Researcher: The target is a Fic family protein from Prevotella: MMPTSNHQQKEVLTALLTGERHIQKLMNVCGYKDRDSFRKSVLNVMIEKEWVTMTLPDKPKSKSQRYVITEKDKKEI

The starting nanobody, numbered sequentially like the target, is: QVQLQESGGGLVQPGGSLRLSCAASGLTSSNYIMSWYRQAPGKERELVATTAGSGGGSQYADSVKGRFTISRDNAKNTVSLQMNSLKPEDTAVYYCNLLVIGDTHQYHYWGQGTQVTVSS

Co-folded model of the target and the binder:
Amino acid sequence: MMPTSNHQQKEVLTALLTGERHIQKLMNVCGYKDRDSFRKSVLNVMIEKEWVTMTLPDKPKSKSQRYVITEKDKKEI
Amino acid sequence: QVQLQESGGGLVQPGGSLRLSCAASGLTSSNYIMSWYRQAPGKERELVATTAGSGGGSQYADSVKGRFTISRDNAKNTVSLQMNSLKPEDTAVYYCNLLVIGDTHQYHYWGQGTQVTVSS
Repeated sequence: MMPTSNHQQKEVLTALLTGERHIQKLMNVCGYKDRDSFRKSVLNVMIEKEWVTMTLPDKPKSKSQRYVITEKDKKEI
Repeated sequence: QVQLQESGGGLVQPGGSLRLSCAASGLTSSNYIMSWYRQAPGKERELVATTAGSGGGSQYADSVKGRFTISRDNAKNTVSLQMNSLKPEDTAVYYCNLLVIGDTHQYHYWGQGTQVTVSS
């Protein structure tokens, strides 16, 4: 069973459509309170799938870290 | 085939209101996000409002916060945009957008657009 649901995917991507976000915003839209649990269950999964990209990939837990929607593989119809 | 049909555009005086609607057809998945974008002449298309729809939140461009409200009827695959306190700067073609989230790729589908003109 995958830890990242369609609901979580949609909430994260919806938040990122308006611009880059700090991890706390993404946690809030997904209803998570524990940061490490959110990283494991949602965020890192979406980053591994290349749906979400870190702005500071060398510093994953930086206070300045932001997340953006990945433009790779998107198609305009 | 996925198709989007916008309606509700028109001419309105400053301070007025309009309600846009968009119906999606041809969907084979429920894993999608619905949005409204707009494009004024000579400008790039910009995101106005977006909604996850599954009891999830909505997000808005700063320029429309407090004035516009996006809503979605999941049973009818319809998204609406209530636009209040309209300003001449809101004049644009408004496009419905569907972002379909697949396993490997994500796809944007666009409507043909509906004109909103705010002028005295």

Modeller: All structures and binding effects here are computed predictions, untested by experiment.

Researcher: What do D103A and H108W in the binder's CDR3 loop do?

Modeller: Predicted affinity increases, and this variant becomes the template for further mutations. Asp103 only grazes target Trp51, whereas Ala103 makes a backbone hydrogen bond to target Lys49. Trp108 gives up histidine's backbone bonds to target Lys75 and Ile77, but keeps Lys74 and reaches Leu17 and Ile69. Its larger ring plausibly suits that hydrophobic patch, though either mutation could be responsible.

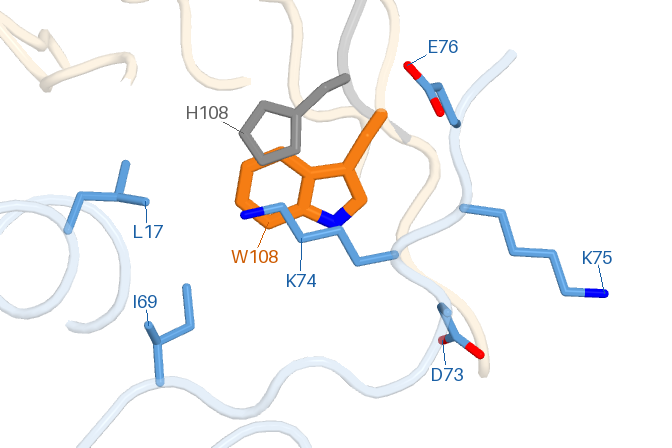
H108W beside target Leu17, Ile69 and Lys74, with the old side chain gray, the new one orange and target residues blue. In every panel, a dashed line is a polar contact in that particular model; the text goes by what most predictions agree on, which may be fewer bonds.

Researcher: What about S54D in CDR2?

Modeller: Predicted affinity is essentially unchanged, so the template stays. Serine has no steady partner, while aspartate hydrogen-bonds to target His7 and forms a salt bridge with Lys10. It also sits near the negative target Glu11, which loses its bond to the binder's Gly57 backbone, so gains and costs may cancel.

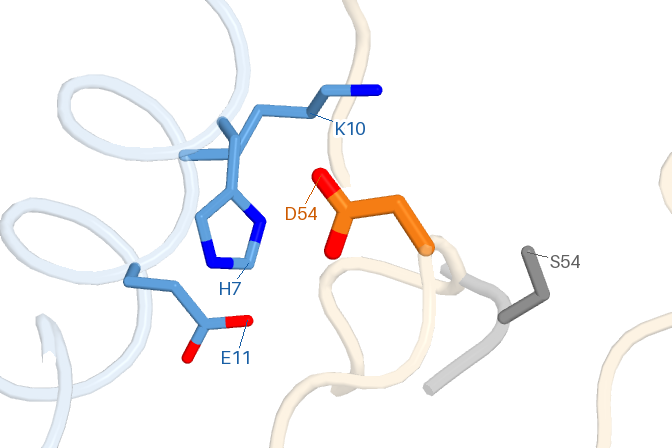
S54D with target His7, Lys10 and Glu11.

Researcher: And S35D in CDR1 with G57N in CDR2?

Modeller: Predicted affinity decreases sharply. In the template, Ser35 brushes target Leu17 and Gly57 bonds to target Glu11. The variant cannot be placed reliably, so its contacts are unknown. A charge near leucine or the loss of glycine's flexibility could be at fault.

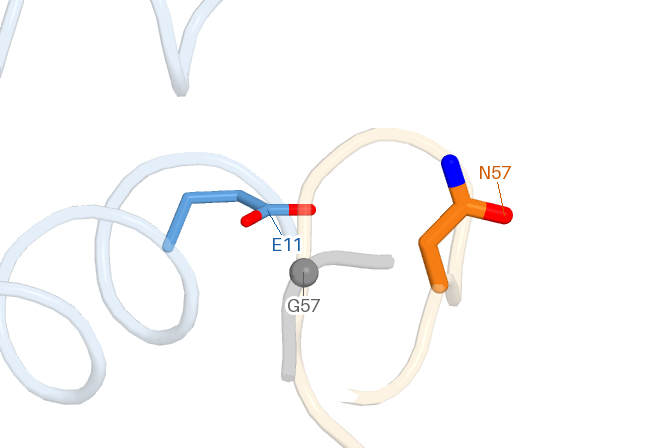
G57N near target Glu11.

Researcher: How does I101P in CDR3 fare?

Modeller: It brings a large decrease in predicted affinity. Isoleucine rests against target Lys10, Leu13 and Trp51, and the shorter proline loses Lys10. Hydrogen bonds appear from binder Ser30, Gly102 and His105, but apparently cannot offset the reduced packing or the constrained backbone.

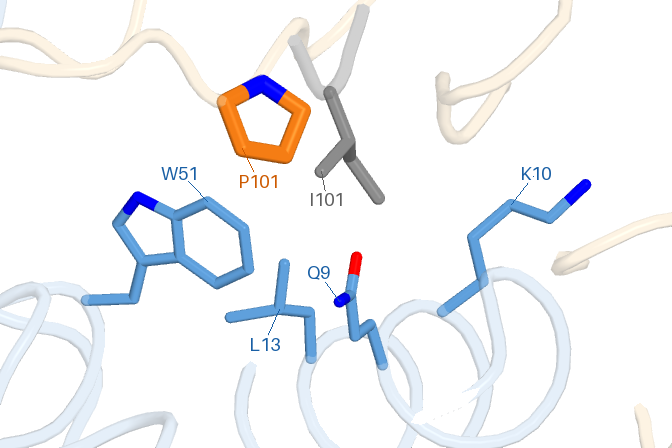
I101P with target Lys10, Leu13 and Trp51.

Researcher: What if that position takes a charge, with I101E?

Modeller: Predicted affinity again decreases steeply, and no dependable binding arrangement emerges. Glutamate would probably pay heavily for shedding water beside target Leu13 and Trp51, where isoleucine offers a nonpolar surface.

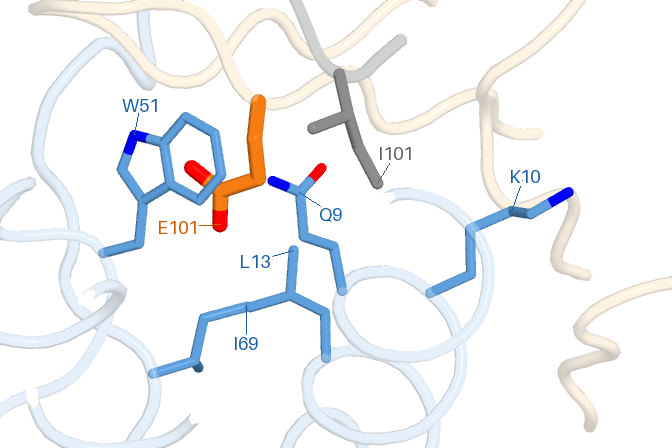
I101E laid onto the template's pose, with target Lys10, Leu13 and Trp51.

Researcher: What comes of A52R in CDR2 plus Y109V in CDR3?

Modeller: Expected affinity decreases greatly. The template's Ala52 lies against target Lys10, and its Tyr109 against target Ile77. The variant's placement is uncertain. A bulky, positive arginine might crowd and repel the lysine, but the loss of the tyrosine ring could matter too.

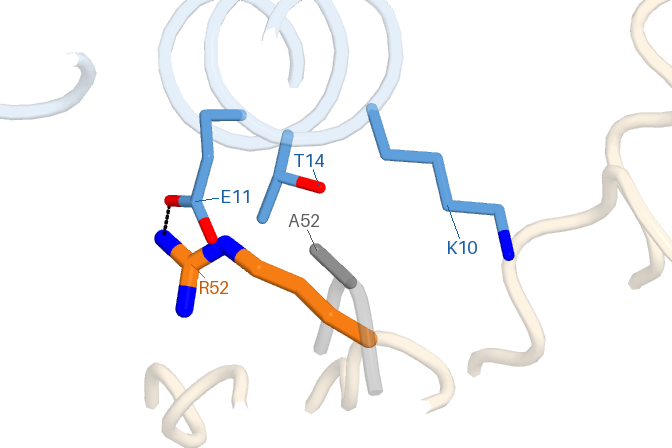
A52R near target Lys10, Glu11 and Thr14.

Researcher: And S30R in CDR1 with G56L in CDR2?

Modeller: This pair decreases predicted affinity. Arg30, like serine, hardly reaches target Lys10. Leu56 adds packing against target His7 and Glu11, but hydrogen bonds from binder Asn31 to target Gln9 and binder Gly57 to target Glu11 disappear. Those losses may outweigh the new packing.

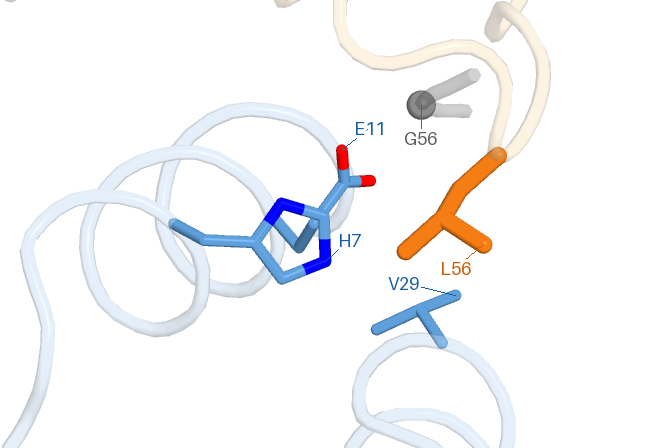
G56L with target His7, Glu11 and Val29.

Researcher: What does Q106L do in CDR3?

Modeller: Modelled affinity increases, and the template takes it on. Glutamine already lies against target Trp51, and leucine keeps that contact while adding Leu13. A nonpolar side chain seems to match this surface better, even though binder Gly57 loses its bond to target Glu11.

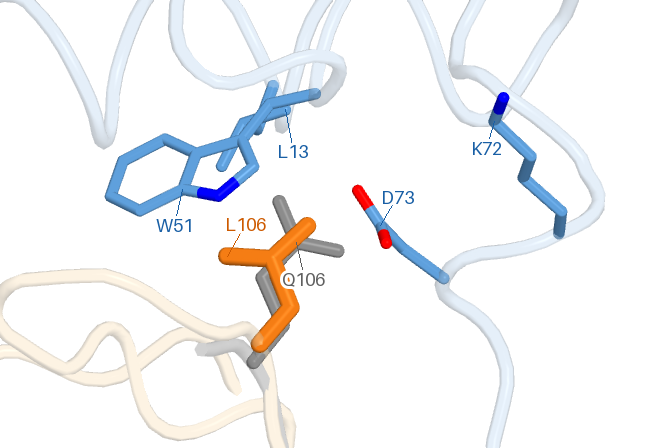
Q106L beside target Leu13 and Trp51.

Researcher: How does I101E behave on this template?

Modeller: There is a large decrease in predicted affinity. Glutamate touches the same target residues as isoleucine, Lys10, Leu13 and Trp51, which suggests the trouble is its charge in a largely nonpolar site. Binder Ile33 also loses target Lys10, and binder Ala103 its bond to target Lys49, although backbone bonds form elsewhere.

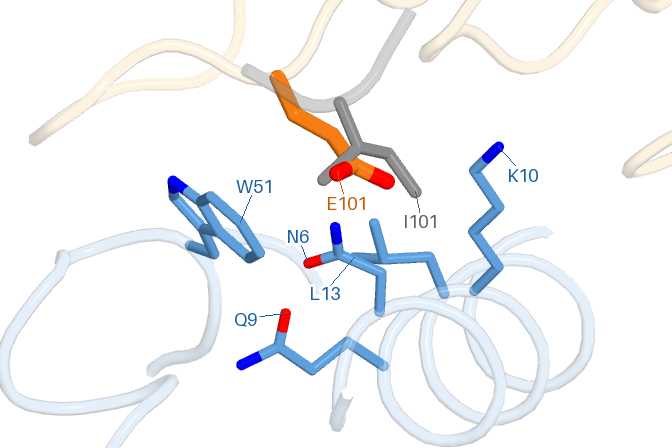
I101E among target Lys10, Leu13 and Trp51.

Researcher: What about T50S in CDR2 together with L106N?

Modeller: Predicted affinity decreases strongly. Threonine rests on target Leu17, which serine, lacking the methyl group, only skims. Asn106 keeps target Trp51 but loses Leu13. Both mutations remove nonpolar contact, a likely cause, though their shares cannot be separated.

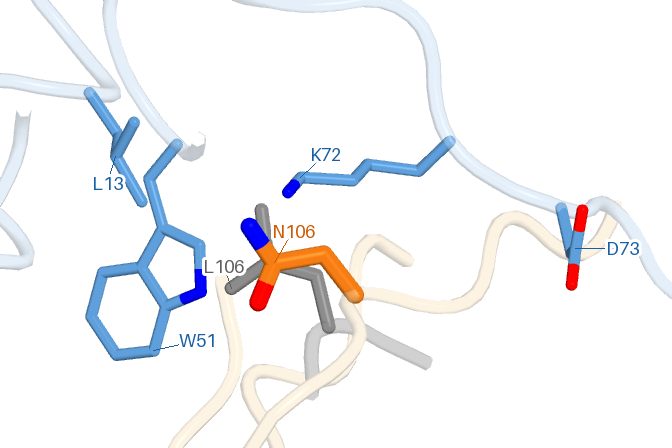
L106N beside target Leu13 and Trp51.

Researcher: And S54D, now that the template carries Leu106?

Modeller: This time predicted affinity increases, and Asp54 joins the template. It again replaces an unengaged serine, bonding to target His7 and pairing with Lys10 near Glu11. Binder Asn31 gains a hydrogen bond to target Asn6 and binder Thr50 meets target Thr14, while binder Tyr109 leaves target Ile77. The Gly57 bond is already absent, so aspartate may now have less to disrupt.

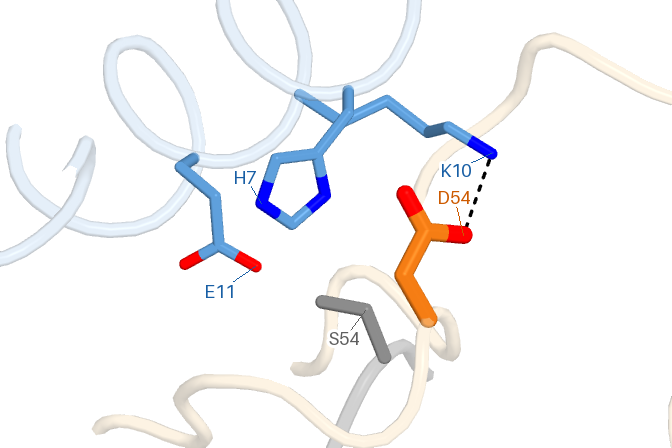
S54D with target His7, Lys10 and Glu11.

Researcher: What happens with I101P and H105R together in CDR3?

Modeller: Predicted affinity increases, and both are carried forward. Pro101 keeps only target Trp51, giving up Gln9, Lys10 and Leu13. But where His105 merely grazes Trp51, Arg105 forms a salt bridge with target Asp73 and backbone hydrogen bonds with Lys49 and Trp51. Binder Gly102 also bonds to Trp51, and binder Leu106 reaches target Ile69. Since proline alone is harmful on an earlier template, arginine may compensate for it, or the stiffer loop may suit its new neighbours. No variant tests arginine alone.

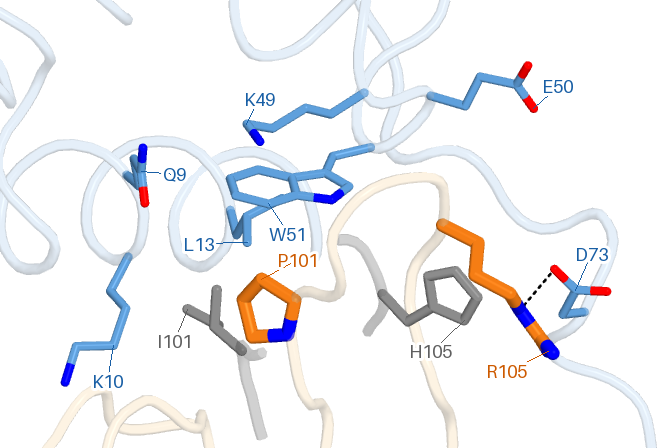
I101P and H105R with target Lys49, Trp51 and Asp73.

Researcher: What is the effect of L106Y?

Modeller: Computed affinity decreases sharply. Leucine nestles among target Leu13, Trp51 and Ile69, while the tyrosine variant has no trustworthy docked position. Its long, rigid, polar-tipped side chain may simply not fit.

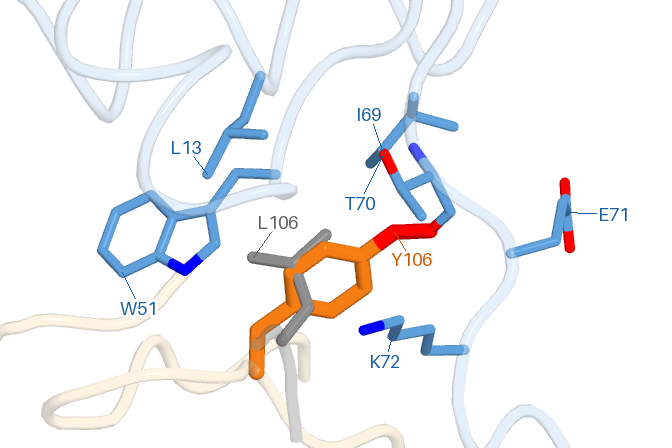
L106Y near target Leu13, Trp51 and Ile69.

Researcher: And I33L in CDR1?

Modeller: Predicted affinity holds about level, so the template keeps isoleucine. Both isomers contact target Lys10 and Leu13, and leucine's added contact with Thr14 brings no evident benefit. Either hydrophobic shape seems acceptable.

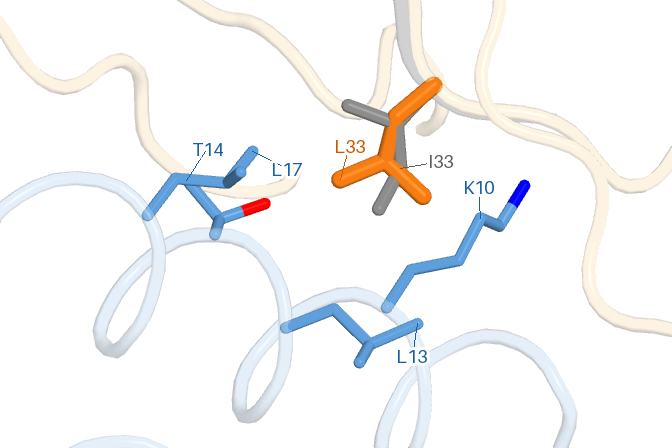
I33L with target Lys10, Leu13 and Thr14.

Researcher: How about N31E in CDR1 with G102V in CDR3?

Modeller: The result is a decrease in predicted affinity. Glu31 turns asparagine's glancing contacts into packing against target Asn6 and a salt bridge with Lys10. However, Val102 loses glycine's backbone bond to target Trp51, and binder Arg105 loses its backbone bond with target Lys49 and its packing against Asp73. Neighbouring loop residues find new contacts, so valine may be reshaping CDR3 unfavorably, though neither mutation is isolated.

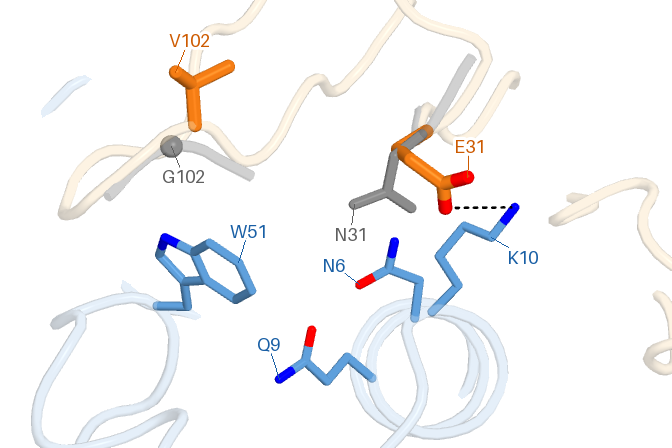
N31E and G102V with target Asn6, Lys10 and Trp51.

Researcher: What does L106M do?

Modeller: It decreases predicted affinity. Methionine touches target Leu13, Trp51 and Ile69 just as leucine does, so the contacts do not explain the difference. Its more flexible chain might cost more to hold still.

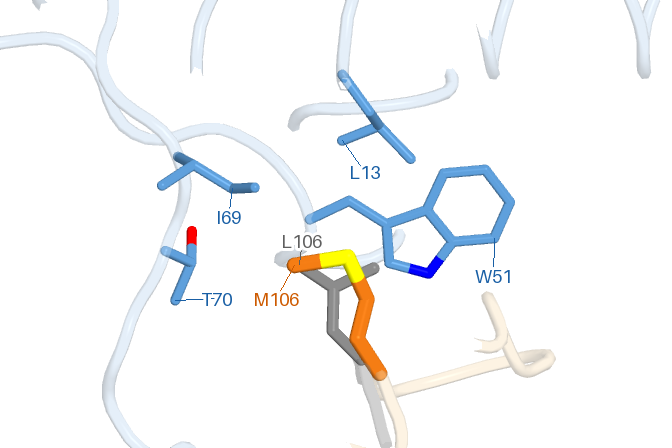
L106M beside target Leu13, Trp51 and Ile69.

Researcher: Which design is best overall?

Modeller: The template carrying S54D, I101P, D103A, H105R, Q106L and H108W, which has a confidently modelled interface and far higher predicted affinity than the start. Its sequence is: QVQLQESGGGLVQPGGSLRLSCAASGLTSSNYIMSWYRQAPGKERELVATTAGDGGGSQYADSVKGRFTISRDNAKNTVSLQMNSLKPEDTAVYYCNLLVPGATRLYWYWGQGTQVTVSS

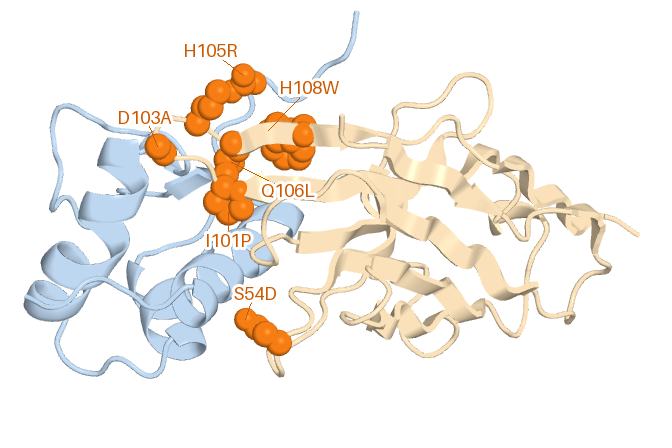
The final complex, with the target pale blue, the binder pale orange and side chains that differ from the start as orange spheres.

Researcher: What does this target want from a binder?

Modeller: The predictions favor well-fitted hydrophobic side chains over target Leu13, Leu17, Trp51 and Ile69. Binder Leu106 and Trp108 cover this surface, supported by Pro101, Thr50, framework Leu47 and isoleucine or leucine at 33. Around it, they favor designs with complementary charges, binder Asp54 against target Lys10 and binder Arg105 against target Asp73, and a CDR3 backbone that bonds to target Lys49 and Trp51, with glycine kept at 102.

They argue against glutamate at binder position 101 and against replacing Leu106 with polar, aromatic or more flexible residues. Arginine at 52 and aspartate at 35 are suspect, but appear only in paired mutations. Context matters as well: Asp54 is favored only once Leu106 is present, and Pro101 only in the later design that includes Arg105.